# Mutating a minibinder against an Lcl C-terminal domain-containing protein

The target is an Lcl C-terminal domain-containing protein from Candidatus Lambdaproteobacteria bacterium RIFOXYD2_FULL_56_26.

Target sequence: MNERLLDHFNKQKIRFVINQDQTVTDVTTGLTWDRTEAGLMAWDQAMDYAQGLSRAGATDWRLPTRQELATLIDLSWKSGPLIDKRFFPQGEANRYWTSTSKPGSTTAWYVSFDQGRVGRRTKTKYALVRCVRSEPVE

Starting binder: SLELLPPPARRRARAAIQRLIELARRDPDRFQREMPQLIDRLRREASRRMPPADAEAVVQAAIRILNPYQDLGDPNAKSPNGQ

All structures and binding changes here are computed, not measured in the lab.

## Trial 1

The binder mutation is aspartate 71 to tryptophan, in helix 3, where Asp71 forms salt bridges with the target's Arg95 and Arg121. I'd call this a heavy loser for predicted binding. No reliable pose emerges, perhaps because a bulky neutral ring replaces a small acid between two positive charges.

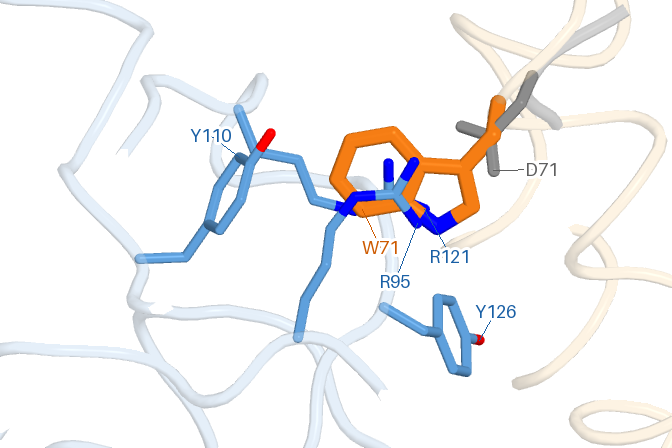
Aspartate 71 to tryptophan, overlaid on the earlier pose near target Arg95 and Arg121, with the old side chain gray, the new one orange and target residues blue. Each close-up shows one of several predicted models, with close polar atoms joined by dashes; the discussion ignores those that don't recur across predictions.

## Trial 2

Aspartate 71 to tryptophan returns with isoleucine 63 to methionine and asparagine 67 to leucine. Both added positions touch target Leu40; Ile63 also meets Tyr126, and Asn67 hydrogen-bonds to Arg121. Predicted binding is much weaker. In a shifted pose, Met63 and Leu67 contact Leu40 and Tyr126, while Trp71 lies against target Arg95, Tyr110, Arg121 and Lys125. The extra packing apparently cannot replace the lost polar contacts.

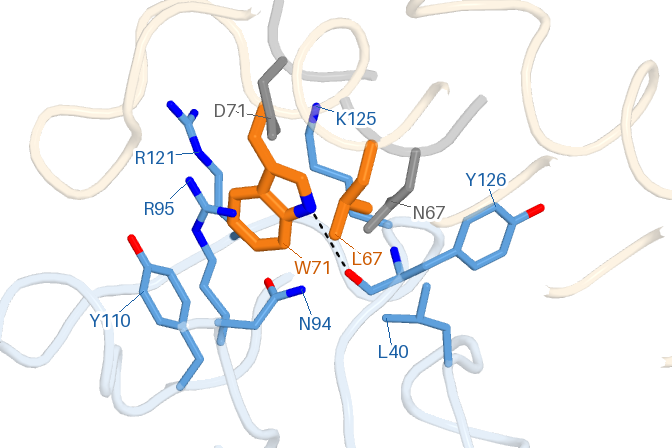
Aspartate 71 to tryptophan and asparagine 67 to leucine, with target Leu40, Arg95, Arg121 and Tyr126.

## Trial 3

Methionine 35 to phenylalanine changes a helix 2 residue resting against target Tyr126. It renders the binder far less potent in the prediction. The pose changes and Phe35 has no lasting target contact, suggesting that a rigid ring fits worse than flexible methionine.

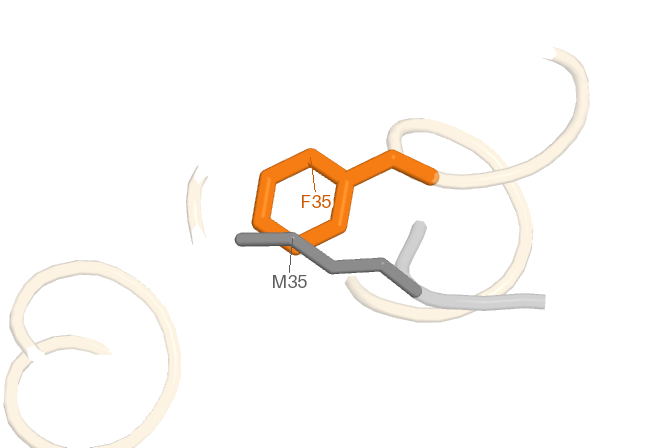
Methionine 35 to phenylalanine, with the old binder overlaid on the new pose and no target residue near enough to draw.

## Trial 4

Proline 80 to leucine alters the binder's C-terminal loop, where Pro80 grazes target Gln115. Introduce it and predicted binding improves, so Leu80 enters the working design. It leans on target Arg95, but that contact does not persist in later models and is an uncertain explanation.

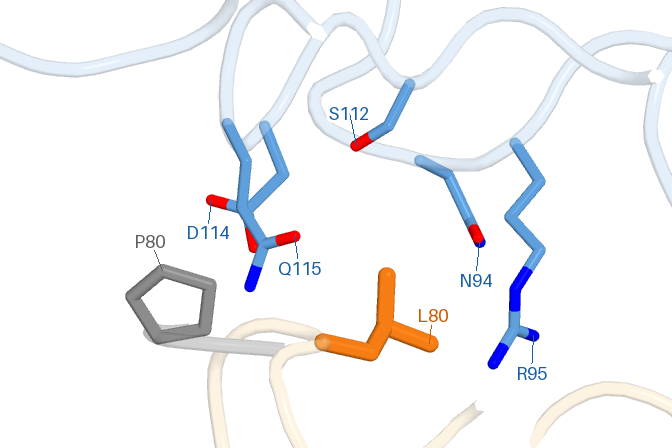
Proline 80 to leucine, with the old binder overlaid on the new pose near target Arg95 and Gln115.

## Trial 5

Proline 36 to histidine comes with glycine 82 to proline. Pro36, in helix 2, only brushes target Tyr126, and loop residue Gly82 has no stable contact. Per the model, binding moves upward, and both mutations are kept. His36 sits against target Thr124 and Tyr126 and hydrogen-bonds to the Thr124 backbone, while Pro82 stays unengaged here. Histidine is the likelier contributor, though neither is tested alone.

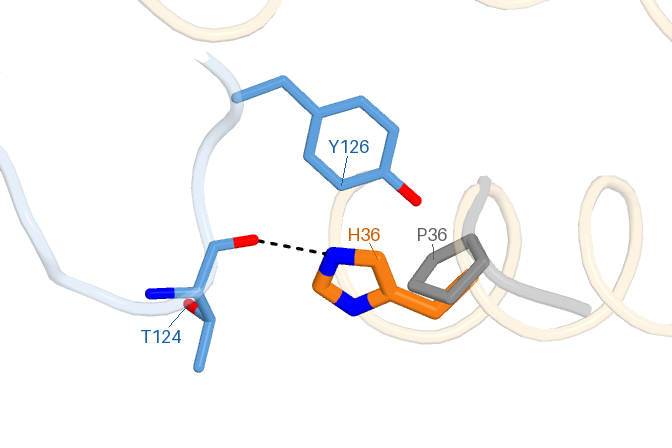
Proline 36 to histidine, with target Thr124 and Tyr126.

## Trial 6

Histidine 36 to serine is paired with isoleucine 63 to valine. His36 holds target Thr124 and Tyr126, and Ile63 touches Leu40 and Tyr126. Taken together, they appear to strongly disfavor modelled binding. Val63 keeps both partners, but Ser36 loses its contacts. Serine is probably too short, although the smaller valine may also cost something.

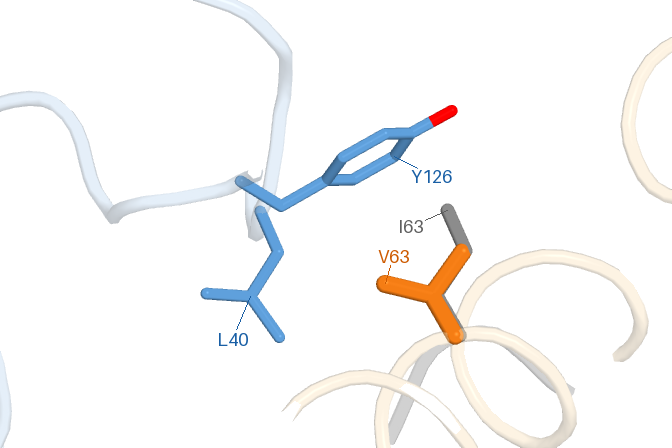
Isoleucine 63 to valine, with target Leu40 and Tyr126.

## Trial 7

Glutamine 32 to leucine replaces a helix 2 residue lying against target Lys125. I'd call it a big loser for computed binding. Leu32 only skims target Thr124 and Lys125, and binder Gln70 loses its hydrogen bond to target Arg121. A longer, polar side chain may better suit this charged spot.

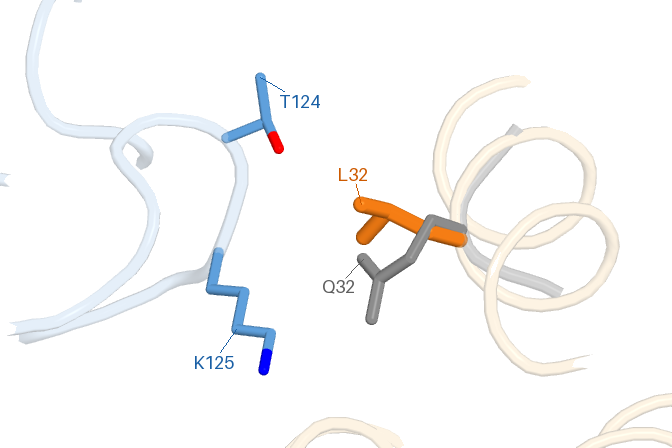
Glutamine 32 to leucine, with target Thr124 and Lys125.

## Trial 8

Aspartate 71 to glutamate lengthens the acid that pairs with target Arg95 and Arg121. Binding afterward is predicted to be much weaker. Both salt bridges survive, so the contacts do not explain the drop; the extra methylene may strain the fit.

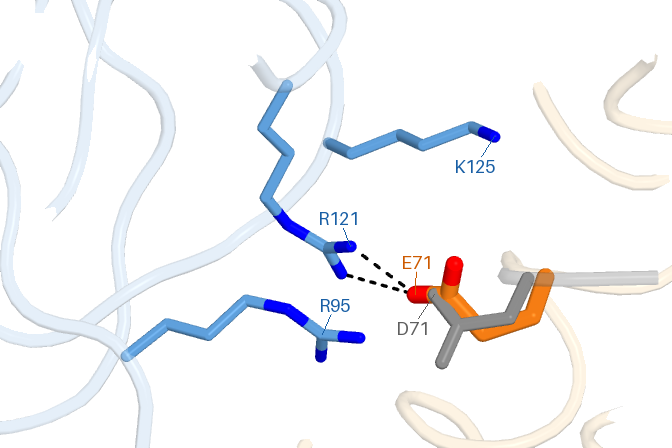
Aspartate 71 to glutamate, with target Arg95, Arg121 and Lys125.

## Trial 9

Helix 3 takes isoleucine 63 to leucine, asparagine 67 to threonine and glutamine 70 to glutamate. On the target, Ile63 touches Leu40 and Tyr126, Asn67 touches Leu40 and hydrogen-bonds to Arg121, and Gln70 hydrogen-bonds to Arg121 and grips Lys125 and Tyr126. The set renders the binder more potent in the model, and all three join the working design.

Leu63 keeps its partners and Thr67 now meets Tyr126. Glu70 retains the hydrogen bonds to Lys125 and Tyr126 while forming a salt bridge with Arg121. Binder Asp71 replaces Asp74 as the charge partner of Lys125. Better charge matching is plausible, but no single mutation can take the credit.

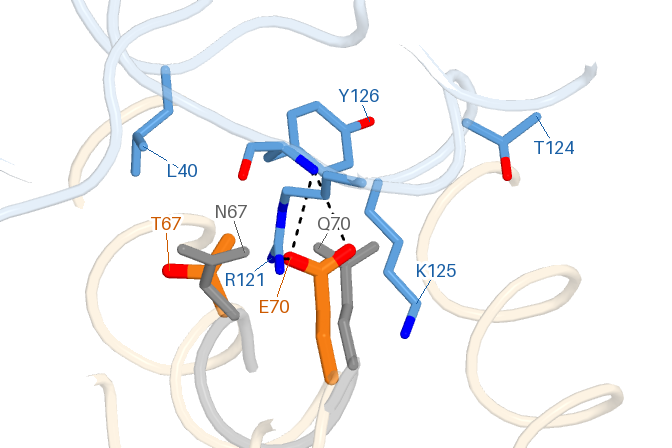
Glutamine 70 to glutamate and asparagine 67 to threonine, with target Leu40, Arg121, Lys125 and Tyr126.

## Trial 10

Asparagine 81 to tyrosine changes a loop residue with no regular target partner. Introduce it and predicted binding hardly shifts, so Asn81 stays. Tyr81 grazes target Asn94 and Arg95. Binder Asp74 gains a salt bridge to Arg95, while Gln32 and Asp71 let go of target Lys125, changes that may cancel.

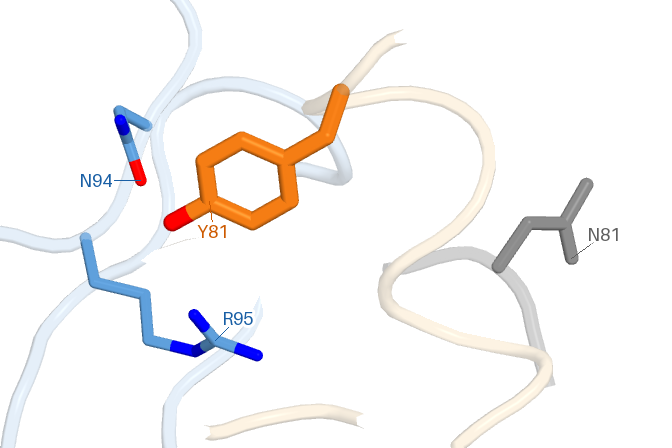
Asparagine 81 to tyrosine, with the old binder overlaid on the new pose near target Asn94 and Arg95.

## Trial 11

Leucine 80 to isoleucine alters a residue that now lacks a consistent target contact. Per the model, binding moves neither up nor down to speak of, and Leu80 stays. Ile80 nestles against target Trp109 and Val118, with a backbone hydrogen bond to Val118. Losing the bridge from binder Asp71 to target Lys125 may offset this.

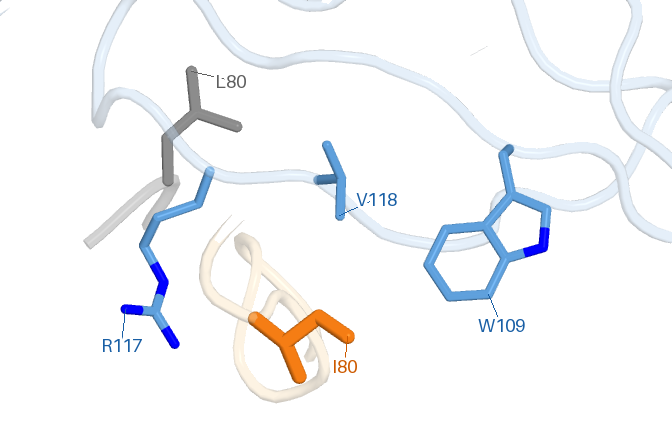
Leucine 80 to isoleucine, with the old binder overlaid on the new pose near target Trp109 and Val118.

## Trial 12

Glutamate 70 to tryptophan accompanies leucine 80 to tyrosine. Glu70 engages target Arg121, Lys125 and Tyr126, while Leu80 is unengaged. Together they appear to sharply disfavor predicted binding. Trp70 loses the salt bridge and the hydrogen bond to the Tyr126 backbone, and binder Met35, His36 and Thr67 each lose a Tyr126 contact. Tyr80 reaches target Trp109 and Val118, and its loop bonds to Arg117, but this seems unable to repay the disruption around Tyr126.

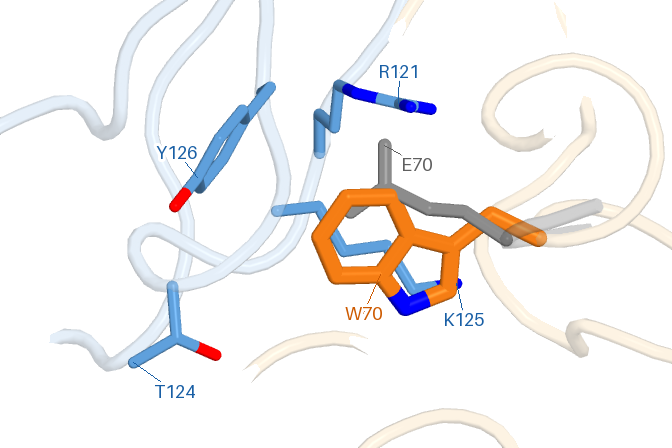
Glutamate 70 to tryptophan, with target Arg121, Lys125 and Tyr126.

## Trial 13

This trial combines isoleucine 39 to arginine, glutamate 70 to histidine and aspartate 71 to glutamate. Ile39, in helix 2, brushes target Tyr126, and the two acids pair with target Arg95, Arg121 and Lys125 between them. I'd call the set a major loser for modelled binding. No dependable pose forms. Glu71 alone was already costly in an earlier design, so the other two cannot be judged.

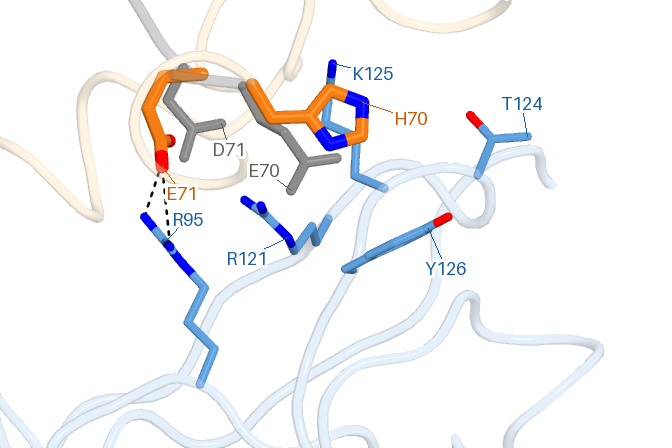
Glutamate 70 to histidine and aspartate 71 to glutamate, with target Arg95, Arg121 and Lys125.

## Trial 14

Glutamate 70 to aspartate comes with proline 75 to aspartate and asparagine 81 to proline. Glu70 holds target Arg121, Lys125 and Tyr126; neither loop residue has a settled contact. Predicted binding is weaker. The pose shifts, and Asp70 keeps the Arg121 bridge but loses Tyr126, perhaps for lack of reach. Asp75 pairs with target Arg95 and Arg121, yet binder Arg64 leaves Leu40 and Asp71 leaves Lys125. Pro81 remains unengaged.

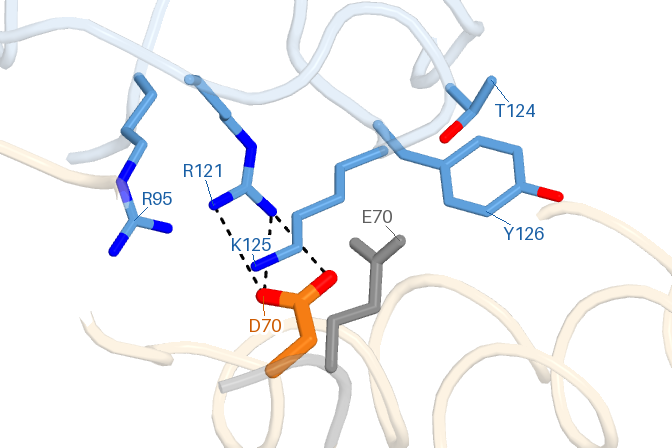
Glutamate 70 to aspartate, with target Arg121, Lys125 and Tyr126.

## Trial 15

Leucine 63 to phenylalanine enlarges the side chain touching target Leu40 and Tyr126. It renders the binder much less potent, as computed. Phe63 keeps both partners, but binder His36 loses its hydrogen bond to target Thr124 and its packing against Tyr126. The ring probably crowds this shared patch.

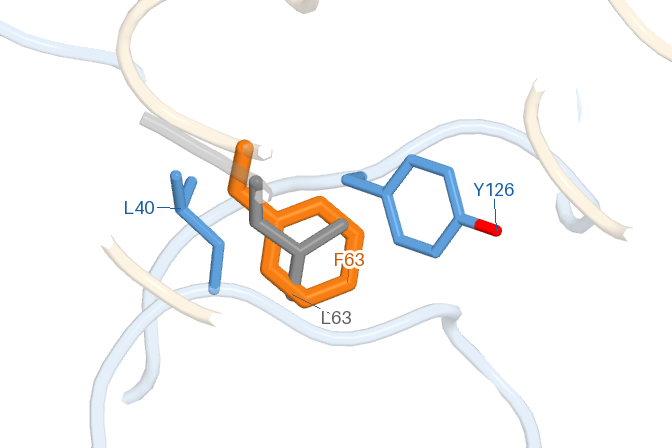
Leucine 63 to phenylalanine, with target Leu40 and Tyr126.

## Trial 16

Glutamate 70 to lysine reverses the charge of a residue bound to target Arg121, Lys125 and Tyr126. Introduce it and what you get is a steep decline in predicted binding. The model finds no trustworthy pose, consistent with repulsion from Arg121 and Lys125.

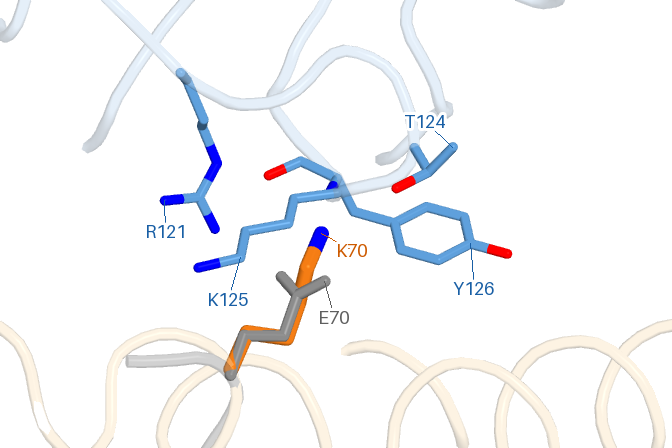
Glutamate 70 to lysine, overlaid on the earlier pose near target Arg121 and Lys125.

## Trial 17

Glutamine 60 to glycine is combined with leucine 80 to isoleucine. Gln60, in helix 3, touches target Gly39 and Leu40 and hydrogen-bonds to the Leu40 backbone; Leu80 has no fixed partner. Per the model, binding moves downward. Gly60 loses those contacts and binder Arg64 slips off Leu40, while Ile80 again finds target Trp109 and Val118. Since Ile80 alone was neutral, glycine is the likely cause.

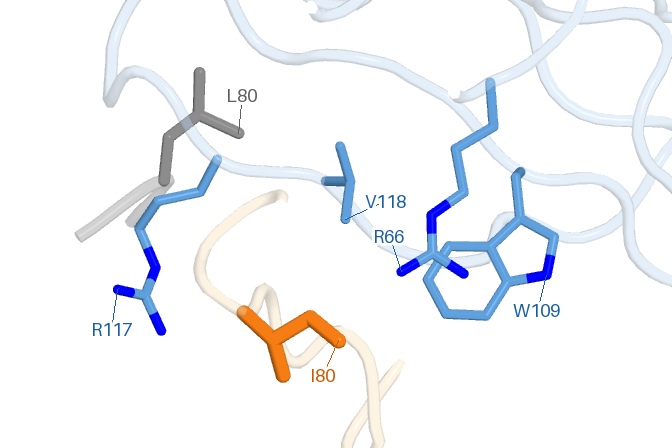
Leucine 80 to isoleucine, with the old binder overlaid on the new pose near target Trp109, Arg117 and Val118.

## Trial 18

Leucine 63 to arginine puts a charge on the residue contacting target Leu40 and Tyr126. Taken on its own, it appears to disfavor modelled binding. Arg63 keeps both contacts and adds a hydrogen bond to the Leu40 backbone, which may not repay placing a long, charged group in a nonpolar patch.

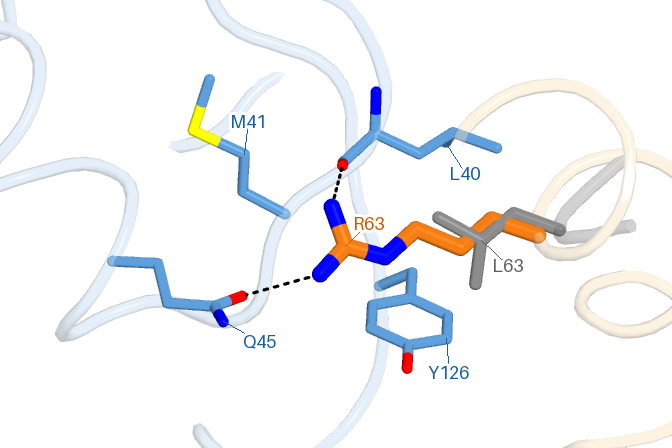
Leucine 63 to arginine, with target Leu40, Met41, Gln45 and Tyr126.

## Trial 19

Aspartate 71 to asparagine neutralizes the residue bridging target Arg95, Arg121 and Lys125. I'd call it a loser for predicted binding. Asn71 manages only a hydrogen bond to Arg121. Alongside the glutamate result, this suggests that both charge and short length matter.

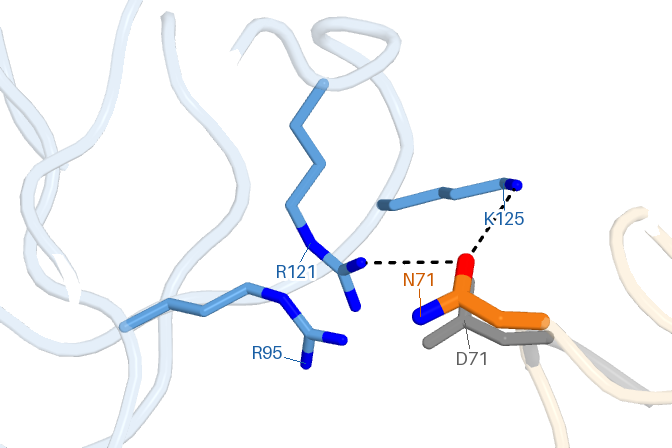
Aspartate 71 to asparagine, with target Arg95, Arg121 and Lys125.

## The final design

The best design is the working design from trial 9, predicted to bind far better than the start, with a confidently modelled interface. It carries His36, Leu63, Thr67, Glu70, Leu80 and Pro82, the last now resting against target Arg117.

Final binder: SLELLPPPARRRARAAIQRLIELARRDPDRFQREMHQLIDRLRREASRRMPPADAEAVVQAALRILTPYEDLGDPNAKSLNPQ

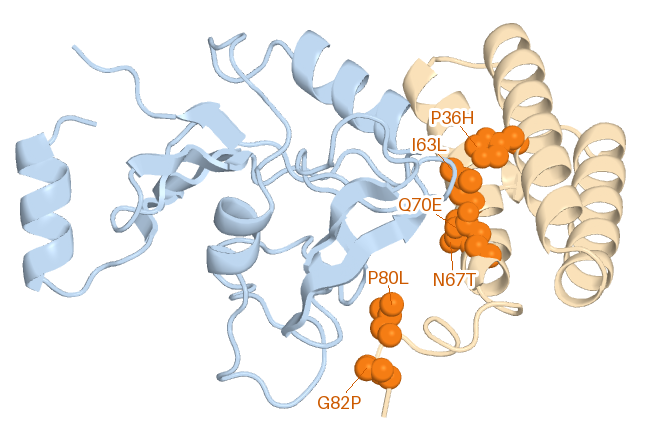
The final complex, with the target pale blue, the binder pale orange and side chains that differ from the start as orange spheres.

## What this target wants

The predictions favor two binder acids facing target Arg95, Arg121 and Lys125. Position 71 prefers aspartate over longer, neutral or bulky replacements. Glutamate suits position 70, pairing with Arg121 while reaching the Tyr126 backbone; a positive charge there should be avoided.

Around target Leu40 and Tyr126, they favor a medium aliphatic residue such as leucine at binder position 63 and flexible methionine at 35, with phenylalanine poorly tolerated at both. The best design adds Thr67 against Tyr126 and His36 bonding to the target's Thr124 backbone. Binder Gln60 and Arg64 hold Leu40, Arg64 also pairs with target Glu92, and Gln32 rests against Lys125.

In the binder's tail, leucine is favored over proline at 80 and isoleucine does about as well, but added loop contacts do not make up for predicted losses along helices 2 and 3.